User: An arginine sits amid the helices and loops of a site on a phage tail assembly protein from Eubacteriales. How does this nanobody meet it?

Target: MEEKRTEKQETAVQEEAAPKRKNDWKVIRLSKAVMHMGNPVRELDLTGLDSLTLDDMTELYNLYEELGGTGTIMQESSLLFAKLVTQRLTGLTMETLGQIPAKDAVKLKNRLYRFFYMSV

Starting nanobody: QVQLQESGGGLVQPGGSLRLSCAASGFDFRTYVMSWVRQAPGEGREWVSYISANGSLTYYADSVKGRFTIARDNVKNTLYLLMDSLKSDDTAVYYCARVSMMLYSPSDILTNSVWGQGTQVTVSS

In silico complex, binder last:
């Protein structure tokens, strides 16, 4: 009499953990946390940039002009435009975004320049 | 054209739960902050919660913090509000809102958004 144990097939449902954002230059880590509605914000997640359309950009340019931004060919490299894009994607208020350290704000602007003007 | 259609409202007893849904179409859902707003009978509108474009950041009014959960599914273009521990004070028409303009404070959602038709939530014993 041969006793055969049924081999357990591992059918674990693969856990879809959000992958670490390794090499994700569209996520900007702040040098200092800023407070938004009592919660610390330590990064700006701009991965939604890949989904922006022409209509989105038209709306953002219109807002930029309403705030006194000048119509220049380099609007995408301005600090004001960077603030508008970041709010559109994150929901952080203009007041909160205004508290981002200047060095991080320049980094943010440079990442947007990379996205809009560079092929990679 | 932008369309927002809420569903999932109803009559529930105090302490009960509901799940609201909002189907979005006519725009790229993934690039917009989305919000829930409510209006109780005879009162002005009150922002309830809002969520970042990718869903990673969520914000709540103090009156609902700890009881309500906002979520979004960017594949299905759907916004959700999970409401637990409902009170009679939560009785209102709940509106899905797309935040279309800039926010200086969360109350700007009330004036700077495109609205759905609303779904009635009634909490009564």
């Amino acid at each position: 009499m041969e006793e055969k144990r049924t081999e357990k097939q591992e059918t674990a449902v693969q856990e879809e953990a959000a992958p670490k954002r390794k090499n994700d230059w569209k996520v900007i880590r702040l040098s200092k946390a800023v407070m938004h509605m009592g919660n610390p914000v330590r990064e700006l997640d701009l991965t939604g940039l890949d989904s922006l359309t022409l209509d989105d950009m038209t709306e953002l340019y219109n807002l930029y002009e309403e705030l006194g931004g000048t119509g220049t060919i380099m609007q995408e490299s301005s600090l004001l435009f960077a603030k508008l894009v970041t709010q559109r994607l994150t929901g952080l208020t203009m007041e909160t975004l205004g508290q981002i350290p200047a060095k991080d704000a320049v980094k943010l602007k440079n990442r947007l320049y990379r996205f809009f003007y560079m092929s990679v | 054209q932008v369309q927002l259609q809420e569903s999932g409202g109803g009559l529930v007893q105090p302490g009960g739960s509901l799940r609201l849904s909002c189907a979005a179409s006519g725009f790229d859902f993934r690039t917009y902050v989305m919000s829930w707003v409510r209006q109780a009978p005879g009162e002005g509108r009150e922002w309830v919660s809002y969520i970042s474009a990718n869903g990673s950041l969520t914000y709540y009014a103090d009156s609902v913090k700890g009881r309500f959960t906002i979520a979004r599914d960017n594949v299905k273009n759907t916004l959700y509000l999970l409401m637990d521990s409902l009170k009679s004070d939560d009785t209102a028409v709940y509106y899905c809102a797309r935040v279309s303009m800039m926010l200086y404070s969360p109350s700007d959602i009330l004036t700077n958004s495109v609205w759905g038709q609303g779904t009635q939530v009634t909490v009564s014993s």

Advisor: That residue, target Arg88, hydrogen-bonds to Tyr32 and the backbone of Thr31 in the binder's first binding loop, CDR1. CDR2 lies along target Leu89 to Leu92 and reaches His36 and Met37, while CDR3 covers target Leu67 and Met94. Numbering is sequential along each chain and follows no antibody scheme. All structures and effects here come from computation, with no experimental measurement.

User: The first trial puts arginine in place of the binder's Tyr104, a CDR3 residue resting against target Met94. What happens?

Advisor: Predicted affinity is about the same, so the parent sequence, meaning the best design so far, stays as it is. The arginine only grazes target Leu67, Thr93, Met94 and Glu95, which suggests that the ring's packing is dispensable.

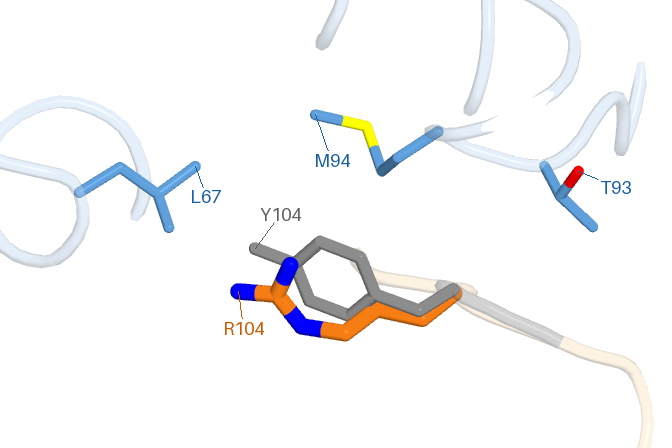
Arginine (orange) in place of binder Tyr104 (gray), with target Leu67, Thr93 and Met94 in blue. Only one of the repeated predictions is pictured each time, with dashes for its possible hydrogen bonds; the text goes by what most predictions agree on, which may be fewer bonds.

User: In CDR1, Arg30 leans on target Ser51. What about serine in its place?

Advisor: The two are level by the score, and arginine stays. Serine scarcely reaches target Ser51, so that contact probably contributes little.

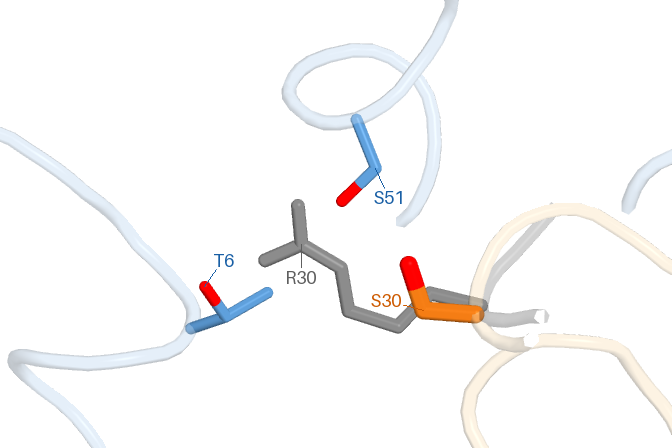
Serine in place of binder Arg30, with target Thr6 and Ser51.

User: And tyrosine in place of CDR3's Pro106, which sits against target Met37?

Advisor: No real effect on affinity is expected, and proline remains. Tyrosine also packs against target Met37. Elsewhere, binder Lys65 and Met101 gain contacts while Thr31 loses some, shifts that may offset one another.

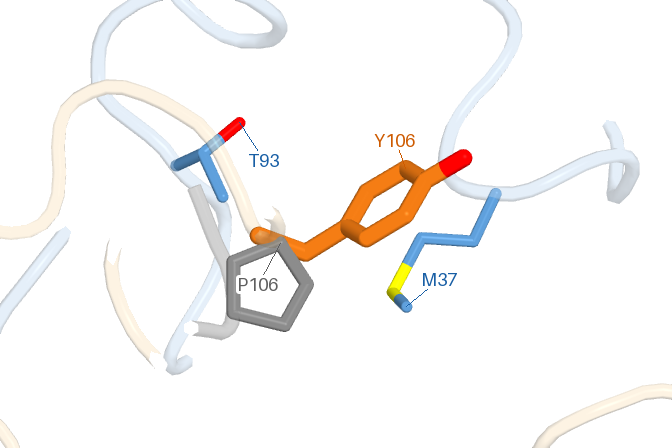
Tyrosine in place of binder Pro106, with target Met37 and Thr93.

User: Asp28 in CDR1 lies close to target Asp56. How does glycine in its place fare?

Advisor: Predicted affinity increases, and Gly28 enters the parent sequence. Glycine makes no lasting target contact, so the likely benefit is relief of repulsion between two negative charges. Other shifts may contribute: binder Met101 settles against target Leu60, Leu63 and Arg88, while binder Tyr50 leaves target Met37.

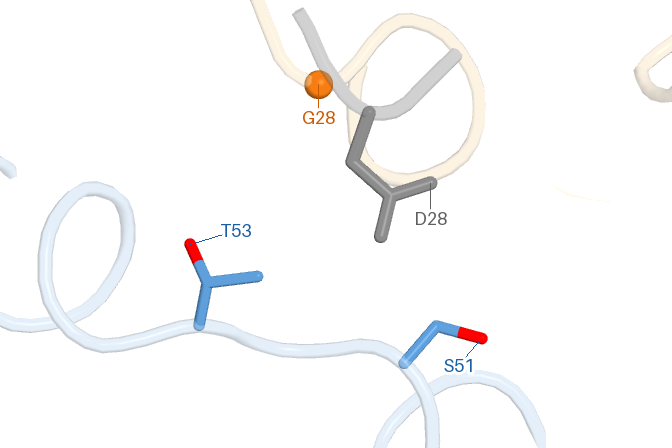
Glycine in place of binder Asp28, with target Ser51 and Thr53.

User: CDR1's Thr31 now touches target Ser51, Leu52 and Asp56, and hydrogen-bonds to Asp56 and Arg88. What does isoleucine in its place do?

Advisor: It is expected to reduce affinity, so threonine stays. Isoleucine contacts target Asp56 and Arg88 and keeps the backbone bond to Arg88, but has no hydroxyl for side-chain hydrogen bonds. That loss plausibly unsettles other parts of the interface, since binder Arg30 parts from target Ser51 and binder Ala53 from target Leu89.

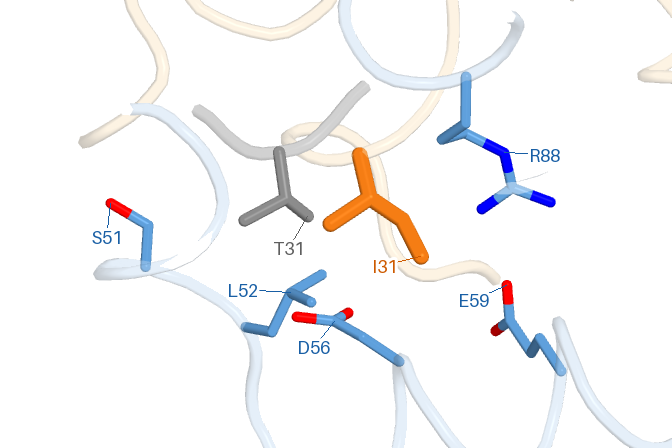
Isoleucine in place of binder Thr31, with target Ser51, Leu52, Asp56, Glu59 and Arg88.

User: What about glycine in place of Met101, the CDR3 residue lying against target Leu60, Leu63 and Arg88?

Advisor: This variant is superior by the score and becomes the parent sequence. Glycine merely brushes target Leu63 and Gln87, but binder Tyr32 gains packing against target Glu59, and binder Tyr50 returns to target Met37. Shedding bulk or freeing the backbone may let those rings seat better.

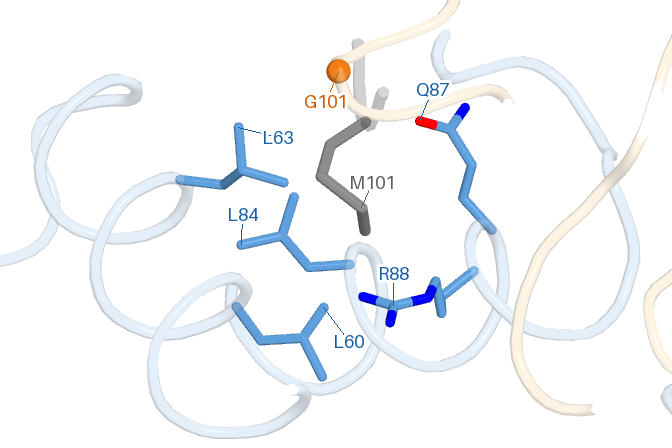
Glycine in place of binder Met101, with target Leu60, Leu63, Gln87 and Arg88.

User: Its CDR3 neighbor contacts target Leu67 and Met94. What follows from valine in place of Met102?

Advisor: The change is expected to enhance affinity and is carried forward. Valine touches the same target residues, and binder Leu57 now meets target Thr90. A compact, less flexible side chain may cover this hydrophobic patch while giving up less freedom of motion.

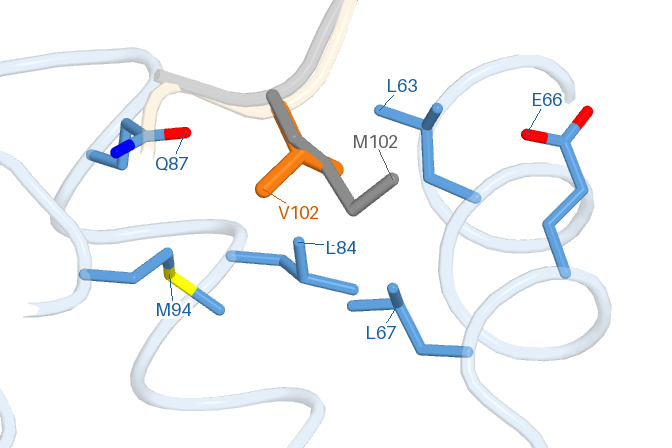
Valine in place of binder Met102, with target Leu63, Leu67, Gln87 and Met94.

User: Over in CDR2, Ser52 rests on target Thr90. How does asparagine in its place compare?

Advisor: Predicted affinity decreases sharply, and serine is retained. Asparagine still rests on target Thr90, so the contacts do not explain the drop. Its larger amide may be hard to accommodate here.

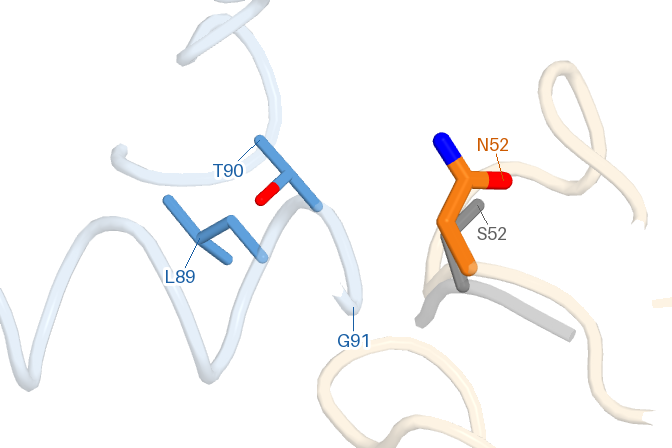
Asparagine in place of binder Ser52, with target Leu89, Thr90 and Gly91.

User: Leu57 in CDR2 also touches target Thr90. What if lysine takes its place?

Advisor: Expected affinity hardly moves, and the parent sequence keeps leucine. Lysine finds no stable partner on the target, implying that leucine's contact matters little.

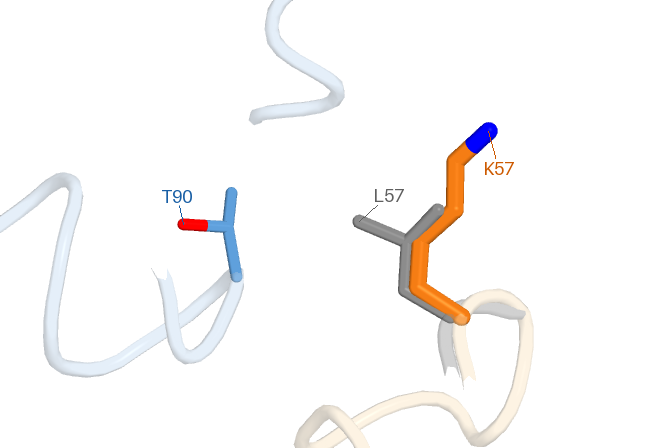
Lysine in place of binder Leu57, with target Thr90.

User: CDR2's Tyr50 packs against target Met37 and Gly91, and hydrogen-bonds to His36 and the Gly91 backbone. What about isoleucine in its place?

Advisor: That is inferior by the score, so tyrosine stays. Isoleucine has no sustained target contact, and binder Tyr59 loses its bond to the target Thr90 backbone. New contacts from binder Val33 to target Gly91 and binder Ser56 to target Asp45 apparently cannot compensate.

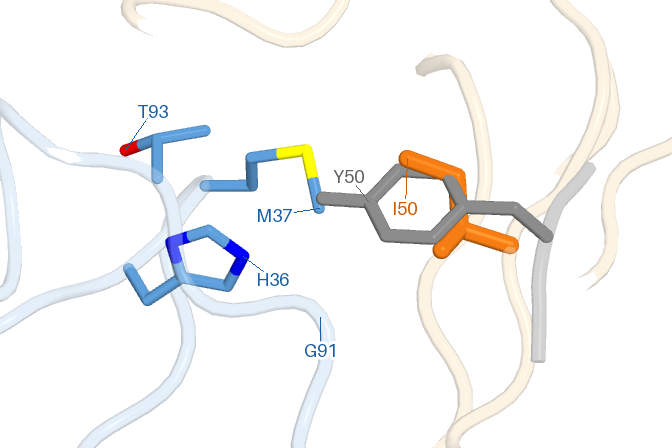
Isoleucine in place of binder Tyr50, with target His36, Met37, Gly91 and Thr93.

User: Besides that backbone bond, CDR2's Tyr59 touches target His36, Met37 and Gly91. How does tryptophan in place of Tyr59 do?

Advisor: It roughly ties with the parent sequence by the score and is not adopted. Tryptophan covers target His36, Met37, Asn39 and Leu92. Its broader ring may make up for losing both the hydrogen bond and binder Leu57's contact with target Thr90.

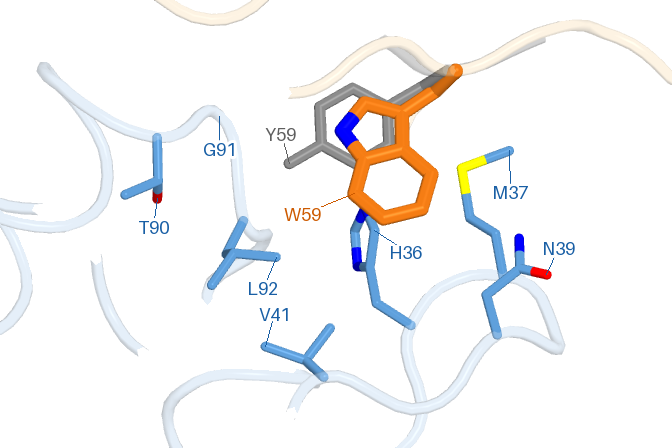
Tryptophan in place of binder Tyr59, with target His36, Met37, Asn39, Thr90 and Leu92.

User: Back at the binder serine that lies against target Thr90, what comes of methionine in place of Ser52?

Advisor: Methionine is expected to reduce affinity and is set aside. It reaches target Asp45 and Leu89 as well as Thr90, while binder Leu57 loses its hold on Thr90. The wider reach may come at the price of crowding.

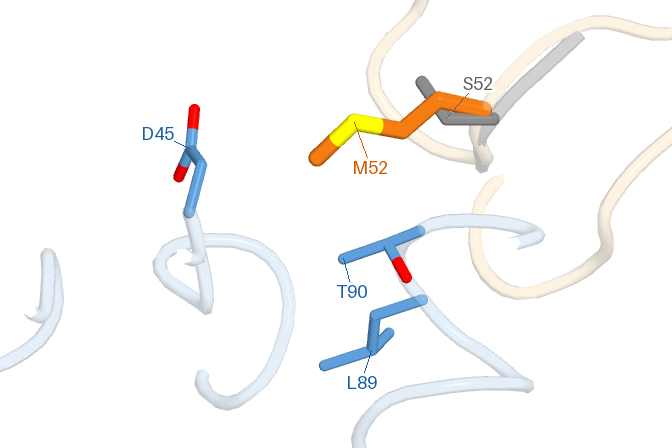
Methionine in place of binder Ser52, with target Asp45, Leu89 and Thr90.

User: And asparagine in place of binder Leu57, which shares that contact with target Thr90?

Advisor: Predicted affinity holds steady, leaving leucine in place. Asparagine lightly touches target Asp45 and Thr90, while binder Ser56 bonds to target Asp45 and binder Tyr59 meets target Leu92. Together with the lysine result, this suggests a tolerant position.

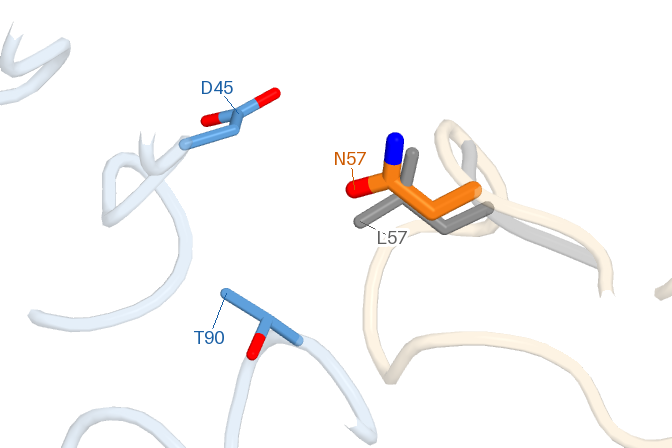
Asparagine in place of binder Leu57, with target Asp45 and Thr90.

User: What about glutamine in place of binder Tyr50, whose ring lies on target Met37 and Gly91 and whose hydroxyl bonds to His36 and Gly91?

Advisor: It is far inferior by the score, and tyrosine remains. Glutamine preserves those hydrogen bonds but loses the packing. As with isoleucine, binder Val33 and Ser56 gain contacts and Tyr59 loses its bond to target Thr90. Both trials suggest that the ring matters, though the contacts leave glutamine's larger penalty unexplained.

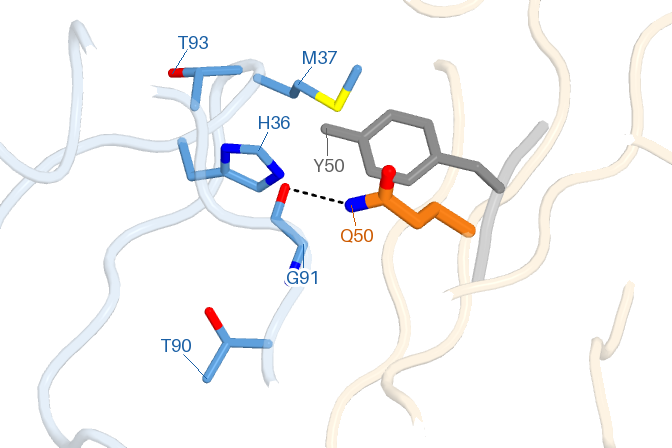
Glutamine in place of binder Tyr50, with target His36, Met37, Thr90 and Gly91.

User: CDR3's Val102 sits on target Leu67 and Met94. What does isoleucine in its place give?

Advisor: Affinity is predicted to be much the same, so valine is kept. Isoleucine holds both contacts and adds target Leu63. There seems to be room for another carbon, but little reward for it.

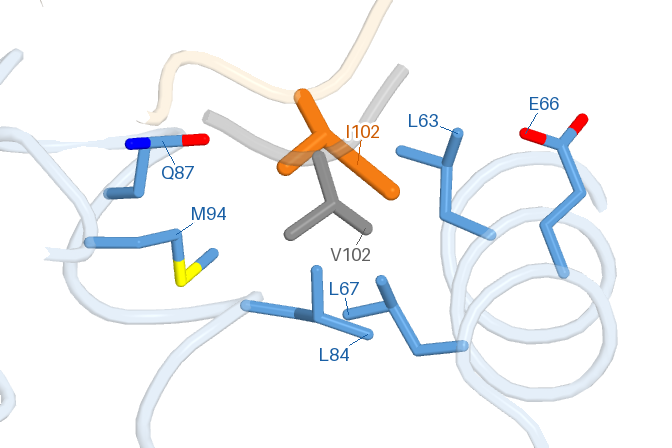
Isoleucine in place of binder Val102, with target Leu63, Leu67 and Met94.

User: How about glycine in place of binder Ser52, again at the contact with target Thr90?

Advisor: Predicted affinity decreases, and serine stays. Glycine only skims target Arg88 through Gly91, and binder Leu57 slips off target Thr90, although binder Tyr59 gains target Leu92. With both larger and smaller replacements disfavored, serine seems to fill a small space closely.

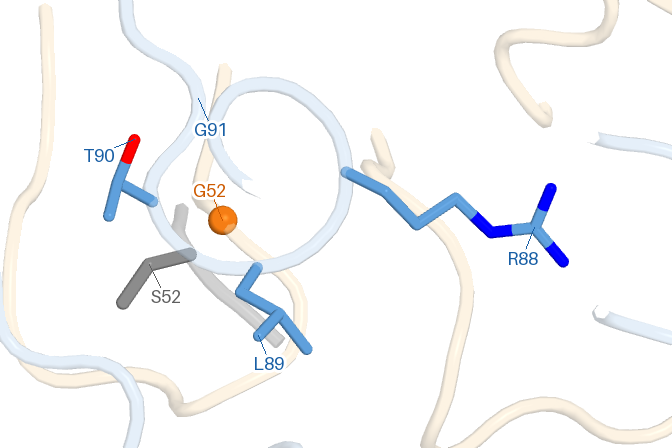
Glycine in place of binder Ser52, with target Arg88, Leu89, Thr90 and Gly91.

User: What happens with phenylalanine in place of binder Val102, on the patch formed by target Leu67 and Met94?

Advisor: The change is expected to reduce affinity and is not kept. Phenylalanine touches target Leu67 but loses Met94. Given the methionine and isoleucine results, this patch probably suits compact, branched side chains better than long or aromatic ones.

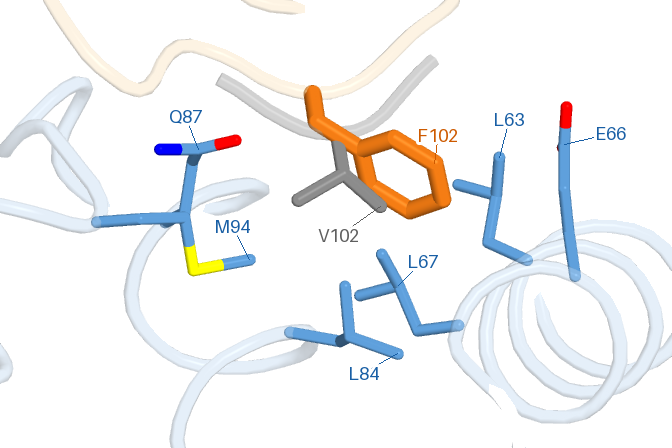
Phenylalanine in place of binder Val102, with target Leu63, Leu67 and Met94.

User: Binder Thr31 nestles against target Ser51, Leu52 and Asp56, hydrogen-bonding to that aspartate. What about glutamate in place of Thr31?

Advisor: Predicted affinity decreases greatly, so threonine remains. Glutamate keeps the backbone bond to target Arg88, but trades the hydrogen bond to Asp56 for a negative charge right beside it. Binder Arg30 also leaves target Ser51. Repulsion on top of the missing hydroxyl would explain why this costs more than isoleucine.

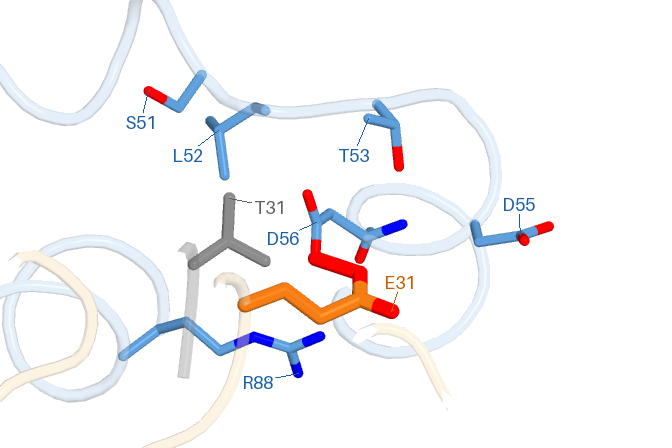
Glutamate in place of binder Thr31, with target Ser51, Leu52, Asp56 and Arg88.

User: Which design is best overall?

Advisor: The one with glycine in place of Asp28, glycine in place of Met101 and valine in place of Met102. It is far superior to the start by the score, and its interface is predicted with confidence.

Final nanobody: QVQLQESGGGLVQPGGSLRLSCAASGFGFRTYVMSWVRQAPGEGREWVSYISANGSLTYYADSVKGRFTIARDNVKNTLYLLMDSLKSDDTAVYYCARVSGVLYSPSDILTNSVWGQGTQVTVSS

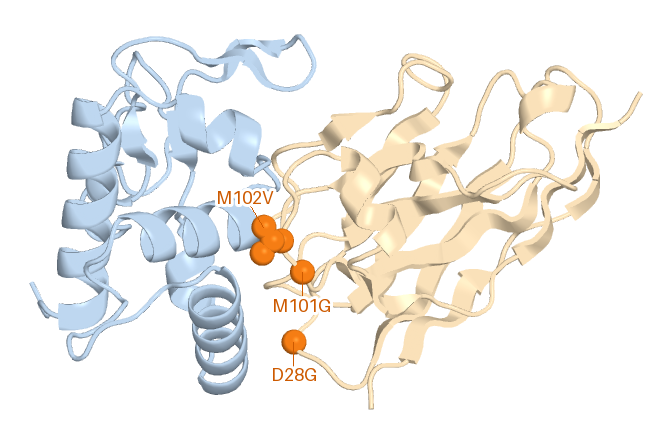
The whole final complex, with the target pale blue, the binder pale orange and the side chains that differ from the start as orange spheres.

User: So what does this target want from a binder?

Advisor: In CDR1, the predictions favor threonine at position 31, with its hydroxyl bonded to target Asp56. In CDR2, they favor a small serine at 52 against target Thr90, and a tyrosine at 50 that combines ring packing and hydrogen bonds around target His36, Met37 and Gly91. In CDR3, they favor glycine over methionine at 101, and valine or isoleucine at 102 on target Leu67 and Met94.

The modelled interface also includes hydrogen bonds from binder Tyr32 to target Glu59 and Arg88, from binder Asn54 to target Asp45, and from the backbones of binder Ala53 and Leu103 to target Leu89 and Met94, respectively, though no trial varies those positions. Binder positions 30, 57, 59, 104 and 106 tolerate the replacements tried.

The predictions argue against acidic side chains at binder positions 28 and 31 near target Asp56, against losing the ring at 50, against enlarging or removing the side chain at 52, and against a bulky aromatic at 102.